The binder covers a surface of a bacterial probable two-component response regulator that is made up of a largely nonpolar helical face and the more polar loops beside it. The binder is a 70-residue minibinder that meets this surface with two helices.

Target sequence: MKTRILYIENHPVFAASAQDVFLSDCEITVAPDMASVLAALESQRFDLALVDFDLDDCKGDEVTRVIRERFPQLKIIAASSHAQGNAKIQKAGADAVCGKMEFSKIREIIEQVLERPI

Starting binder sequence: PTKQELHDALMAMFDAQAQVDETEDIIRERKENGDDFDEGYYRRRLKRLKALYKEKVAEVQKVLDAYLAQ

A model of the two together, with the target as the first chain:
């Protein structure tokens, strides 16, 4: 069964490109805003979320706090190009950080967080 | 285009985004700290970096479209 990832990212080109380059064997659902995140989490199960900081209607730390409150078992990786944003997402409760410039490590970090191979 | 070409375009876009973010953070932090700094220089730099970022986004879109079409 494929690893199921909620990619919380407001730029579909980023999500599609990152999937093809780094996560081609994962099942990716992209959510660009808070409403889409909540709809996705209510409609299906995910193994983890990747959270960008700058979103259409909110910030990634705001989303992370909502996820921690309502879906406490969901693993969360901060995945922004914005270093201060990643720090805020981590403070909000993310399990790990993988900045966009270090995305070559994303698979390793996912496996560490999930404690299993992808 | 190859997977490596898509990778390189994506990383260039991420780098451009990071430079915009860093420049915005510098402006914010220096204003919050009350530092005397050349705000005009940083805002002109920010404008150039945002233009570069838009170019890199367009390049990723072009490369991605071609990559998916093959």
């Amino acid at each position: 069964m494929k690893t199921r990832i909620l990619y919380i990212e407001n730029h579909p080109v980023f999500a599609a490109s990152a999937q093809d380059v780094f996560l081609s064997d994962c099942e990716i659902t992209v959510a660009p805003d808070m409403a889409s995140v909540l709809a996705a989490l209510e409609s299906q199960r995910f193994d983890l979320a990747l959270v960008d900081f700058d979103l259409d209607d909110c910030k990634g730390d705001e989303v992370t706090r909502v996820i921690r409150e309502r879906f406490p078992q969901l693993k969360i990786i901060a995945a922004s190009s914005h270093a201060q944003g990643n720090a805020k997402i981590q403070k909000a409760g993310a399990d790990a950080v993988c900045g966009k410039m270090e995305f070559s490590k994303i698979r390793e970090i996912i496996e560490q967080v999930l404690e299993r191979p992808i | 285009p190859t997977k490596q070409e898509l990778h390189d375009a994506l990383m260039a876009m991420f780098d451009a985004q990071a430079q915009v973010d860093e420049t915005e953070d510098i402006i914010r932090e220096r204003k919050e700290n009350g530092d005397d700094f050349d705000e005009g220089y940083y805002r002109r730099r920010l404008k150039r970096l945002k233009a570069l970022y838009k170019e890199k986004v367009a390049e990723v879109q072009k490369v991605l479209d071609a990559y998916l079409a093959q």

Binder helix 1 runs from target V21 and F22, past target F14, K100 and M101, to target S81, H82 and Q84. Helix 2 lies along target V13, F14 and D20. All structures and binding effects here are computed, not measured. Each variant is made from the incumbent, the best design at that point, and compared with it.

For L64F, predicted binding to the target is higher. The leucine, on helix 2, only grazes target V13, A16, S17 and D20, whereas the phenylalanine rests against V13, A16 and S17. The larger ring probably closes a gap between the helices, outweighing the contacts lost between binder F14 and target F14 and between binder V60 and target V13. L64F is carried forward.

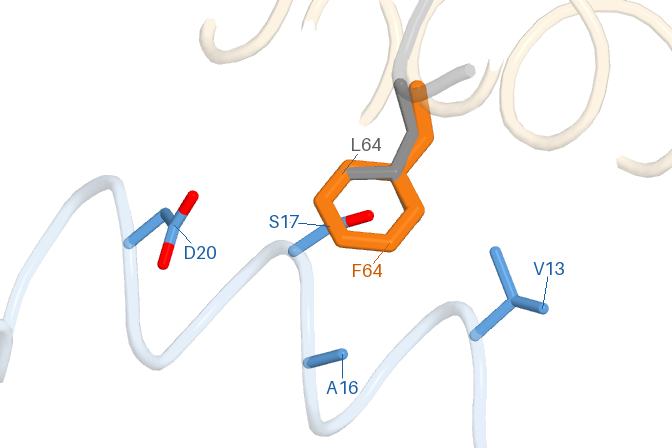
L64F beside target V13, A16, S17 and D20, with the old side chain in gray, the new one in orange and target residues in blue. Throughout, dashed lines are the polar contacts of just the one model drawn; the text goes by what most predictions agree on, which may be fewer bonds.

L10E is expected to render the binder far less potent than the incumbent at binding the target. L10, on helix 1, sits against target S17 and A18. The glutamate hydrogen-bonds to S17 and touches target F14, but binder L6 and H7 come away from target V21. Burying a charge on this mostly nonpolar face likely costs more than the hydrogen bond returns. L10 stays.

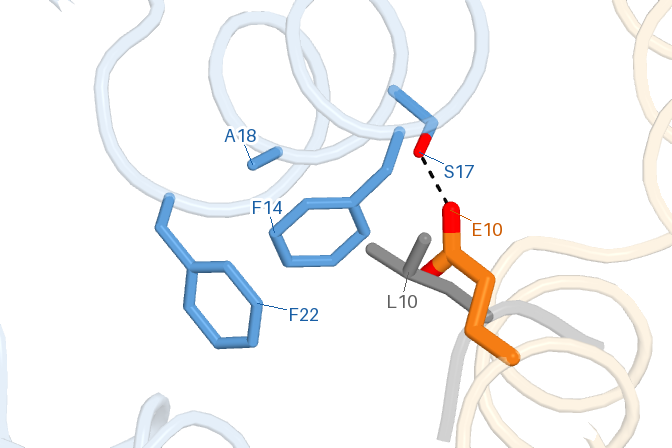
L10E with target F14, S17, A18 and F22.

As modelled, D21I/R28M is a loss for binding. On helix 1, isoleucine removes a negative charge close to target D54 and lies against target S81 and H82. Methionine gives up the arginine's hydrogen bond to target Q84 and finds no lasting partner, while binder D25 and E29 also lose contacts with Q84. That looser grip may outweigh any relief of repulsion, though the mutations cannot be judged separately. Neither is kept.

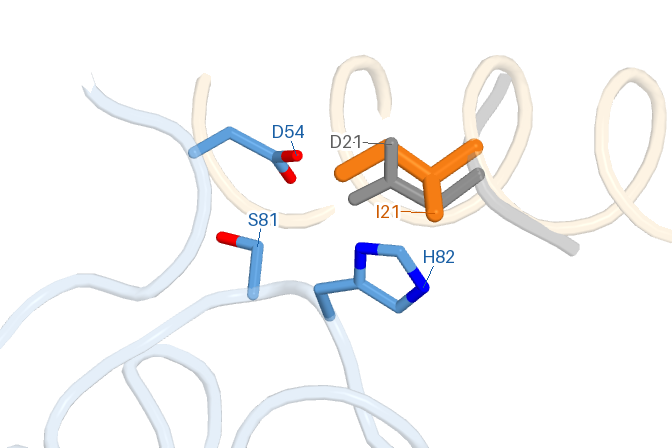
D21I with target D54, S81 and H82.

The predicted outcome of Y53F is no real change in binding. The helix 2 tyrosine brushes target H11 and F14, and the phenylalanine settles more fully against both. Binder F64 meanwhile trades target V13 for D20. The hydroxyl seems dispensable in this setting, and the incumbent stands.

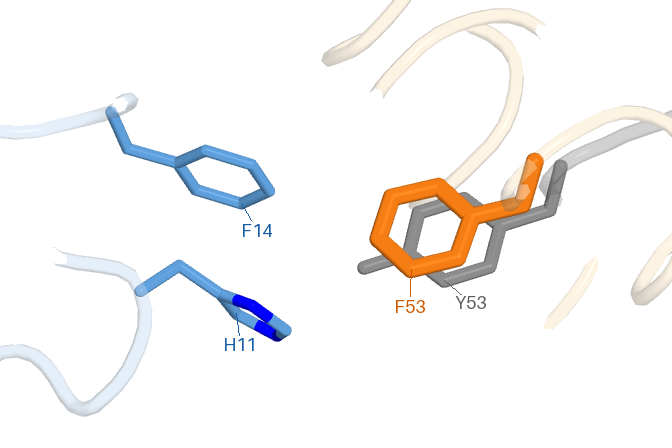
Y53F with target H11 and F14.

For M11I, computed binding is lower. M11 extends from helix 1 to lie against target M101, while isoleucine only skims target F22, K100 and M101. A shorter side chain that branches near the backbone probably cannot match the flexible reach of methionine. M11 is retained.

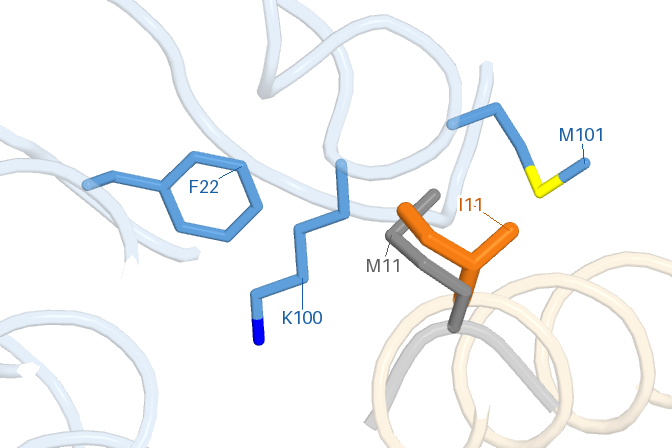
M11I with target F22, K100 and M101.

D25M/F64I is predicted to render the binder far less potent. In the incumbent, D25 on helix 1 hydrogen-bonds to target H82 and Q84, and F64 covers target V13, A16 and S17. The variant cannot be placed reliably on the target, so its contacts are unknown. Removing a polar anchor and an aromatic ring together may be too much, but the blame cannot be divided. Both mutations are dropped.

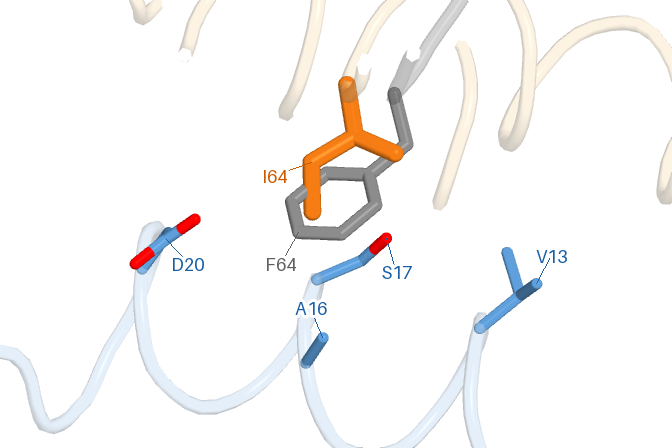
F64I with target V13, A16, S17 and D20.

Going by the prediction, D15S is a non-event for binding. Aspartate and serine both touch target M101 from helix 1, which suggests that this contact does not depend on a negative charge. The incumbent keeps D15.

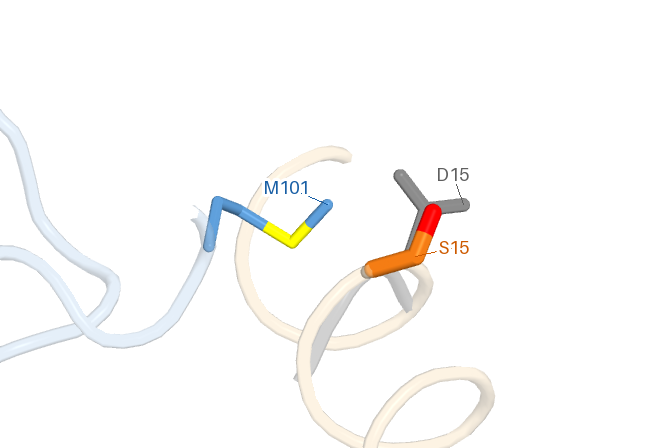
D15S with target M101.

The computed outcome of K3R/V60Y is a large loss of binding. K3, at the start of helix 1, hydrogen-bonds to the backbone of target D20 and leans on target V21. V60, on helix 2, is just within reach of target V13, F14 and S17. No trustworthy bound arrangement emerges for the variant. A tyrosine might crowd the target helix, although this pair alone cannot show that. The incumbent is unchanged.

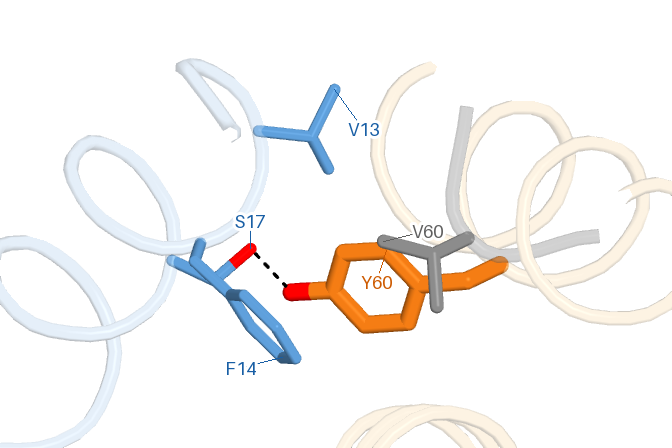
V60Y with target V13, F14 and S17.

For binder F14W, modelled binding is higher. The phenylalanine, in the middle of helix 1, contacts target K100. Tryptophan keeps that contact and also reaches target A18, F22 and F103, so its broader ring appears to fill a hydrophobic hollow more completely. Binder Q17 loses some contact with target S81. F14W joins L64F in the incumbent.

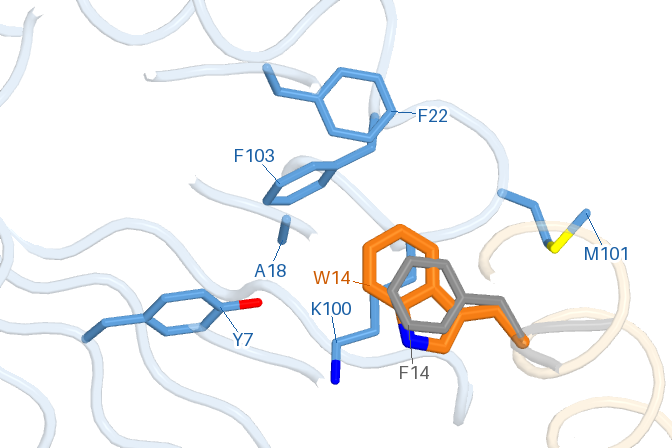
Binder F14W with target Y7, A18, F22, K100, M101 and F103.

F64L, a return to the starting residue, is expected to make the binder less potent. Leucine holds target V13 but lets go of A16 and S17. Binder V60 regains target V13, while binder K3 loses its hydrogen bond and W14 parts from target F22. The ring at position 64 seems to matter even with the tryptophan present, and F64 stays.

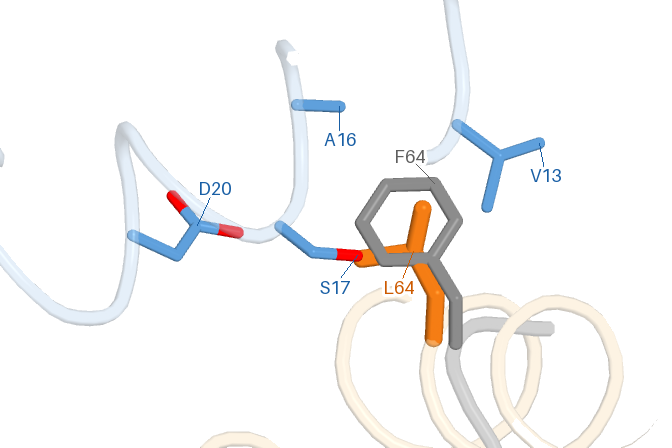
F64L with target V13, A16, S17 and D20.

As computed, D21Y is a gain for binding. The aspartate touches target H82 but holds its negative charge close to that of target D54. Tyrosine lies against both residues. The benefit plausibly comes from removing the repulsion while adding a broad, neutral ring suited to a partly polar site. D21Y is carried forward.

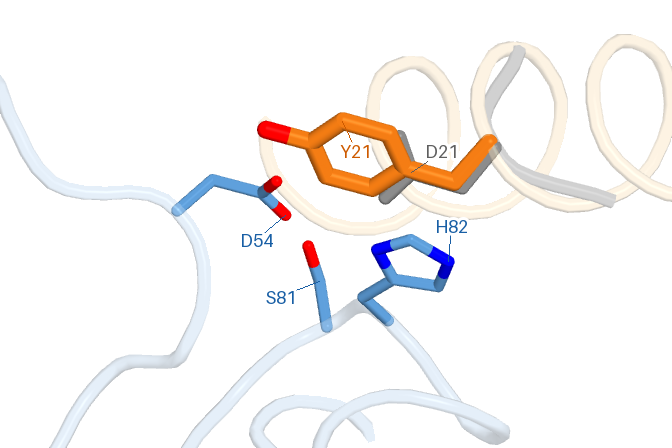
D21Y with target D54, S81 and H82.

The expected outcome of L6R is essentially unchanged binding. L6, near the start of helix 1, contacts target S17 and V21, whereas arginine turns to target D20 and forms a salt bridge. Other contacts shift in both directions. A charge pair at the rim may be worth about as much as the packing it replaces. L6 remains.

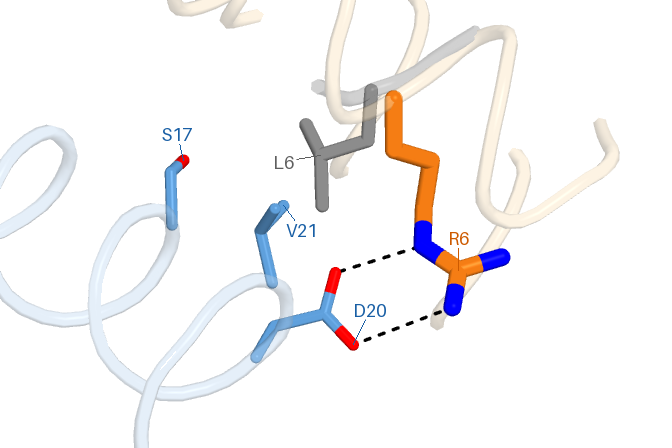
L6R with target S17, D20 and V21.

For H7Y/F64L, predicted binding is lower. On helix 1, the tyrosine meets target V21 and F22 just as the histidine does. On helix 2, leucine again keeps target V13 and gives up A16 and S17. Because F64L is unfavorable alone, it could account for the result, leaving the effect of H7Y uncertain. Neither is adopted.

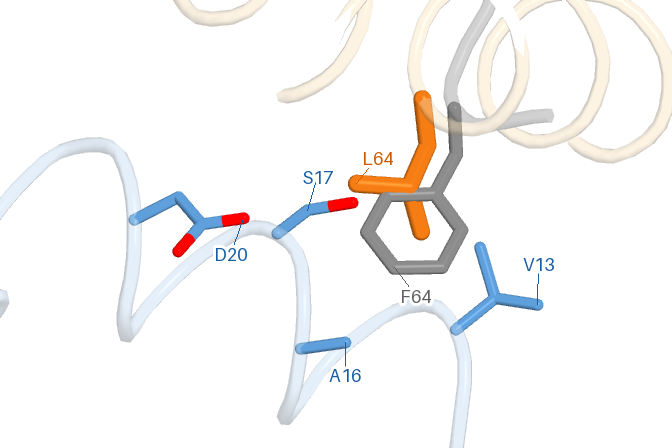
F64L beside target V13, A16, S17 and D20.

D25L is predicted to leave the binder far less potent. The aspartate hydrogen-bonds to target H82 and nestles against H82 and Q84, while leucine touches only Q84. Binder R28 and E29 also lose their hydrogen bonds to Q84, and binder Y21 separates from target D54. These wider losses suggest that the aspartate positions this whole end of helix 1. D25 is retained.

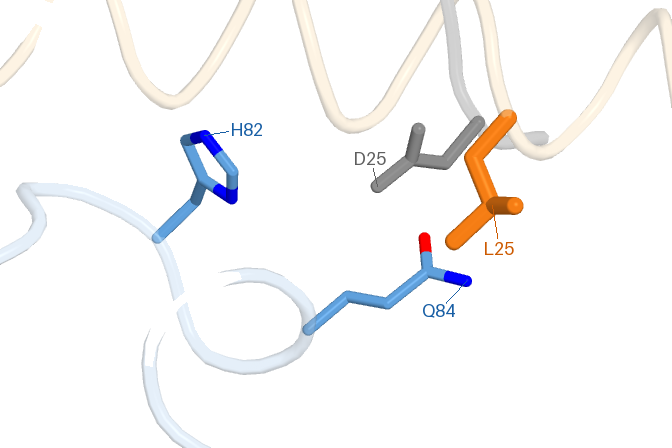
D25L with target H82 and Q84.

In the modelling, H7K makes no real difference to binding. Lysine preserves the histidine's contacts with target V21 and F22 and adds a hydrogen bond to target S104, while binder Y21 gains one to target D54. These bonds may do little more than replace bonds to water. The incumbent keeps H7.

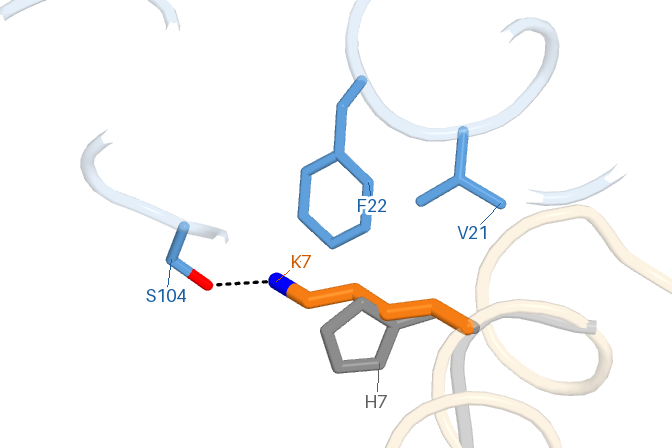
H7K with target V21, F22 and S104.

The predicted outcome of D25N is a large loss of binding. Asparagine has nearly the shape of aspartate but no charge. It hydrogen-bonds to target Q84 instead of H82, and binder E29 loses its own bond to Q84. With leucine and asparagine both abandoning H82, the carboxylate itself appears to be what this site needs. D25 stays.

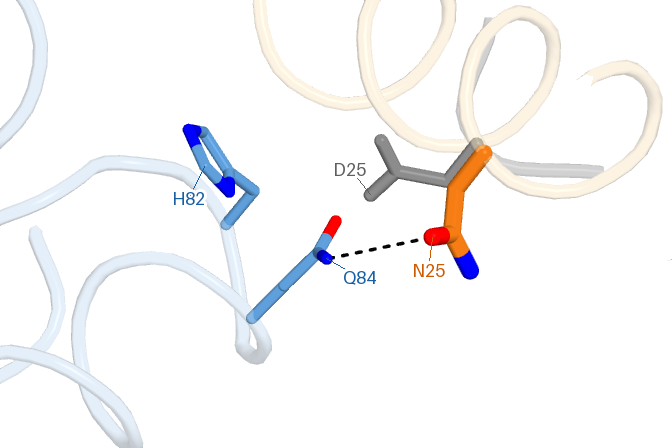
D25N with target H82 and Q84.

For M13A/V60L, computed binding is higher. M13 on helix 1 and V60 on helix 2 both contact target F14. Their replacements still do, and the leucine also reaches target V13. Binder W14 shifts from target F22 to target F14, and binder Y21 and Y53 gain hydrogen bonds to target D54 and H11 respectively, though binder K3 loses its bond. Shrinking one side chain while enlarging the other may improve the fit around the target's ring, but the credit belongs to the pair. Both are carried forward.

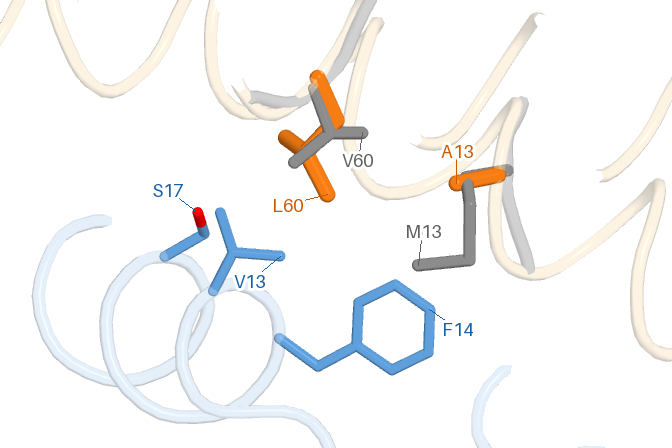
M13A/V60L with target V13, F14 and S17.

K3R is expected to leave the binder about as potent as the incumbent. Arginine keeps the lysine's contact with target V21 and adds hydrogen bonds to the backbone of target D20 and V21, perhaps too exposed to count for much. This points to V60Y as the likelier problem in K3R/V60Y, although the incumbent has since changed. K3 remains.

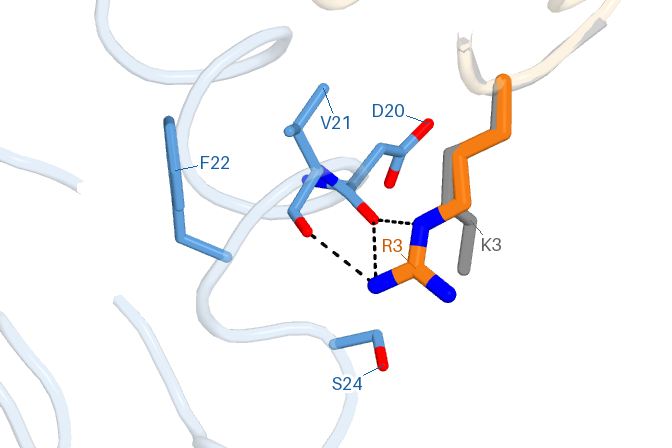
K3R with target D20, V21, F22 and S24.

As predicted by the modelling, R28V/E29F is neutral for binding. R28 and E29, at the far end of helix 1, each hydrogen-bond to target Q84, and neither replacement stays in touch with the target. Those bonds apparently add little while binder D25 is in place, so their loss alone is an unlikely explanation for the earlier setbacks in this region. The pair is not adopted.

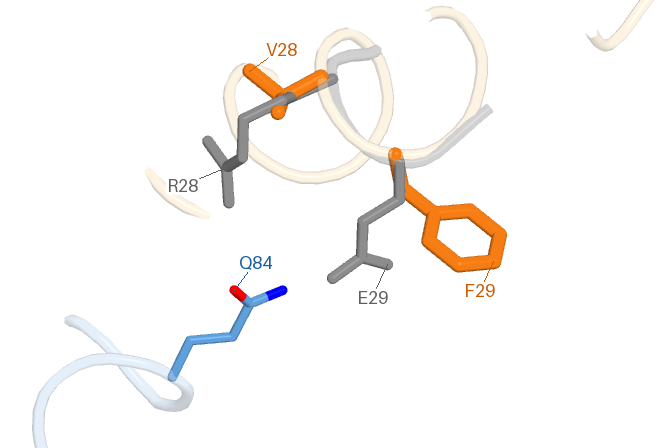
R28V/E29F with target Q84.

The best design overall is M13A/F14W/D21Y/V60L/L64F. Its predicted binding is far better than that of the starting design, and its interface is modelled with confidence.

Final binder sequence: PTKQELHDALMAAWDAQAQVYETEDIIRERKENGDDFDEGYYRRRLKRLKALYKEKVAELQKVFDAYLAQ

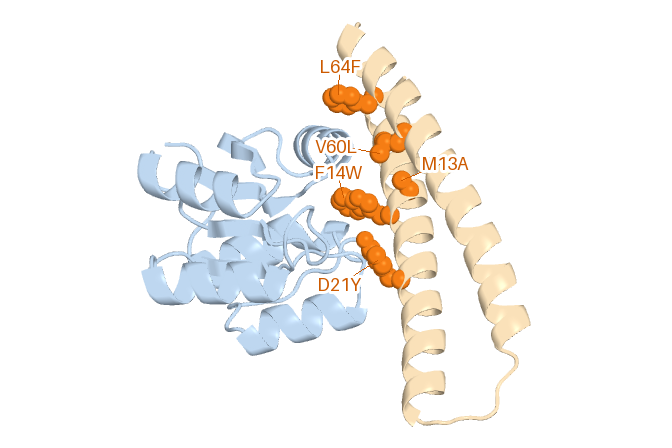
The whole final complex, with the target in pale blue, the binder in pale orange and the side chains that differ from the start as orange spheres.

The predictions favor a binder that covers the target's helical face with closely fitted nonpolar side chains. On helix 1, that means leucine at position 10 against target F14, S17 and A18, methionine at 11 reaching target M101, and tryptophan at 14 among target F14, A18, K100 and F103. On helix 2, it means phenylalanine at 64 over target V13, A16 and S17, and leucine at 60, paired with alanine at 13 on helix 1, around target F14. At the polar end, the predictions favor aspartate at 25 to bond with target H82, and tyrosine over aspartate at 21, beside target D54.

Binder positions 3, 6, 7, 15 and 53, and the 28/29 pair, each tolerate a substitution, and extra polar bonds at the rim bring no clear predicted gain. The changes to avoid are a negative charge at 10, a shorter branched side chain at 11, loss of the ring at 64, loss of the carboxylate at 25 and, probably, a residue as bulky as tyrosine at 60.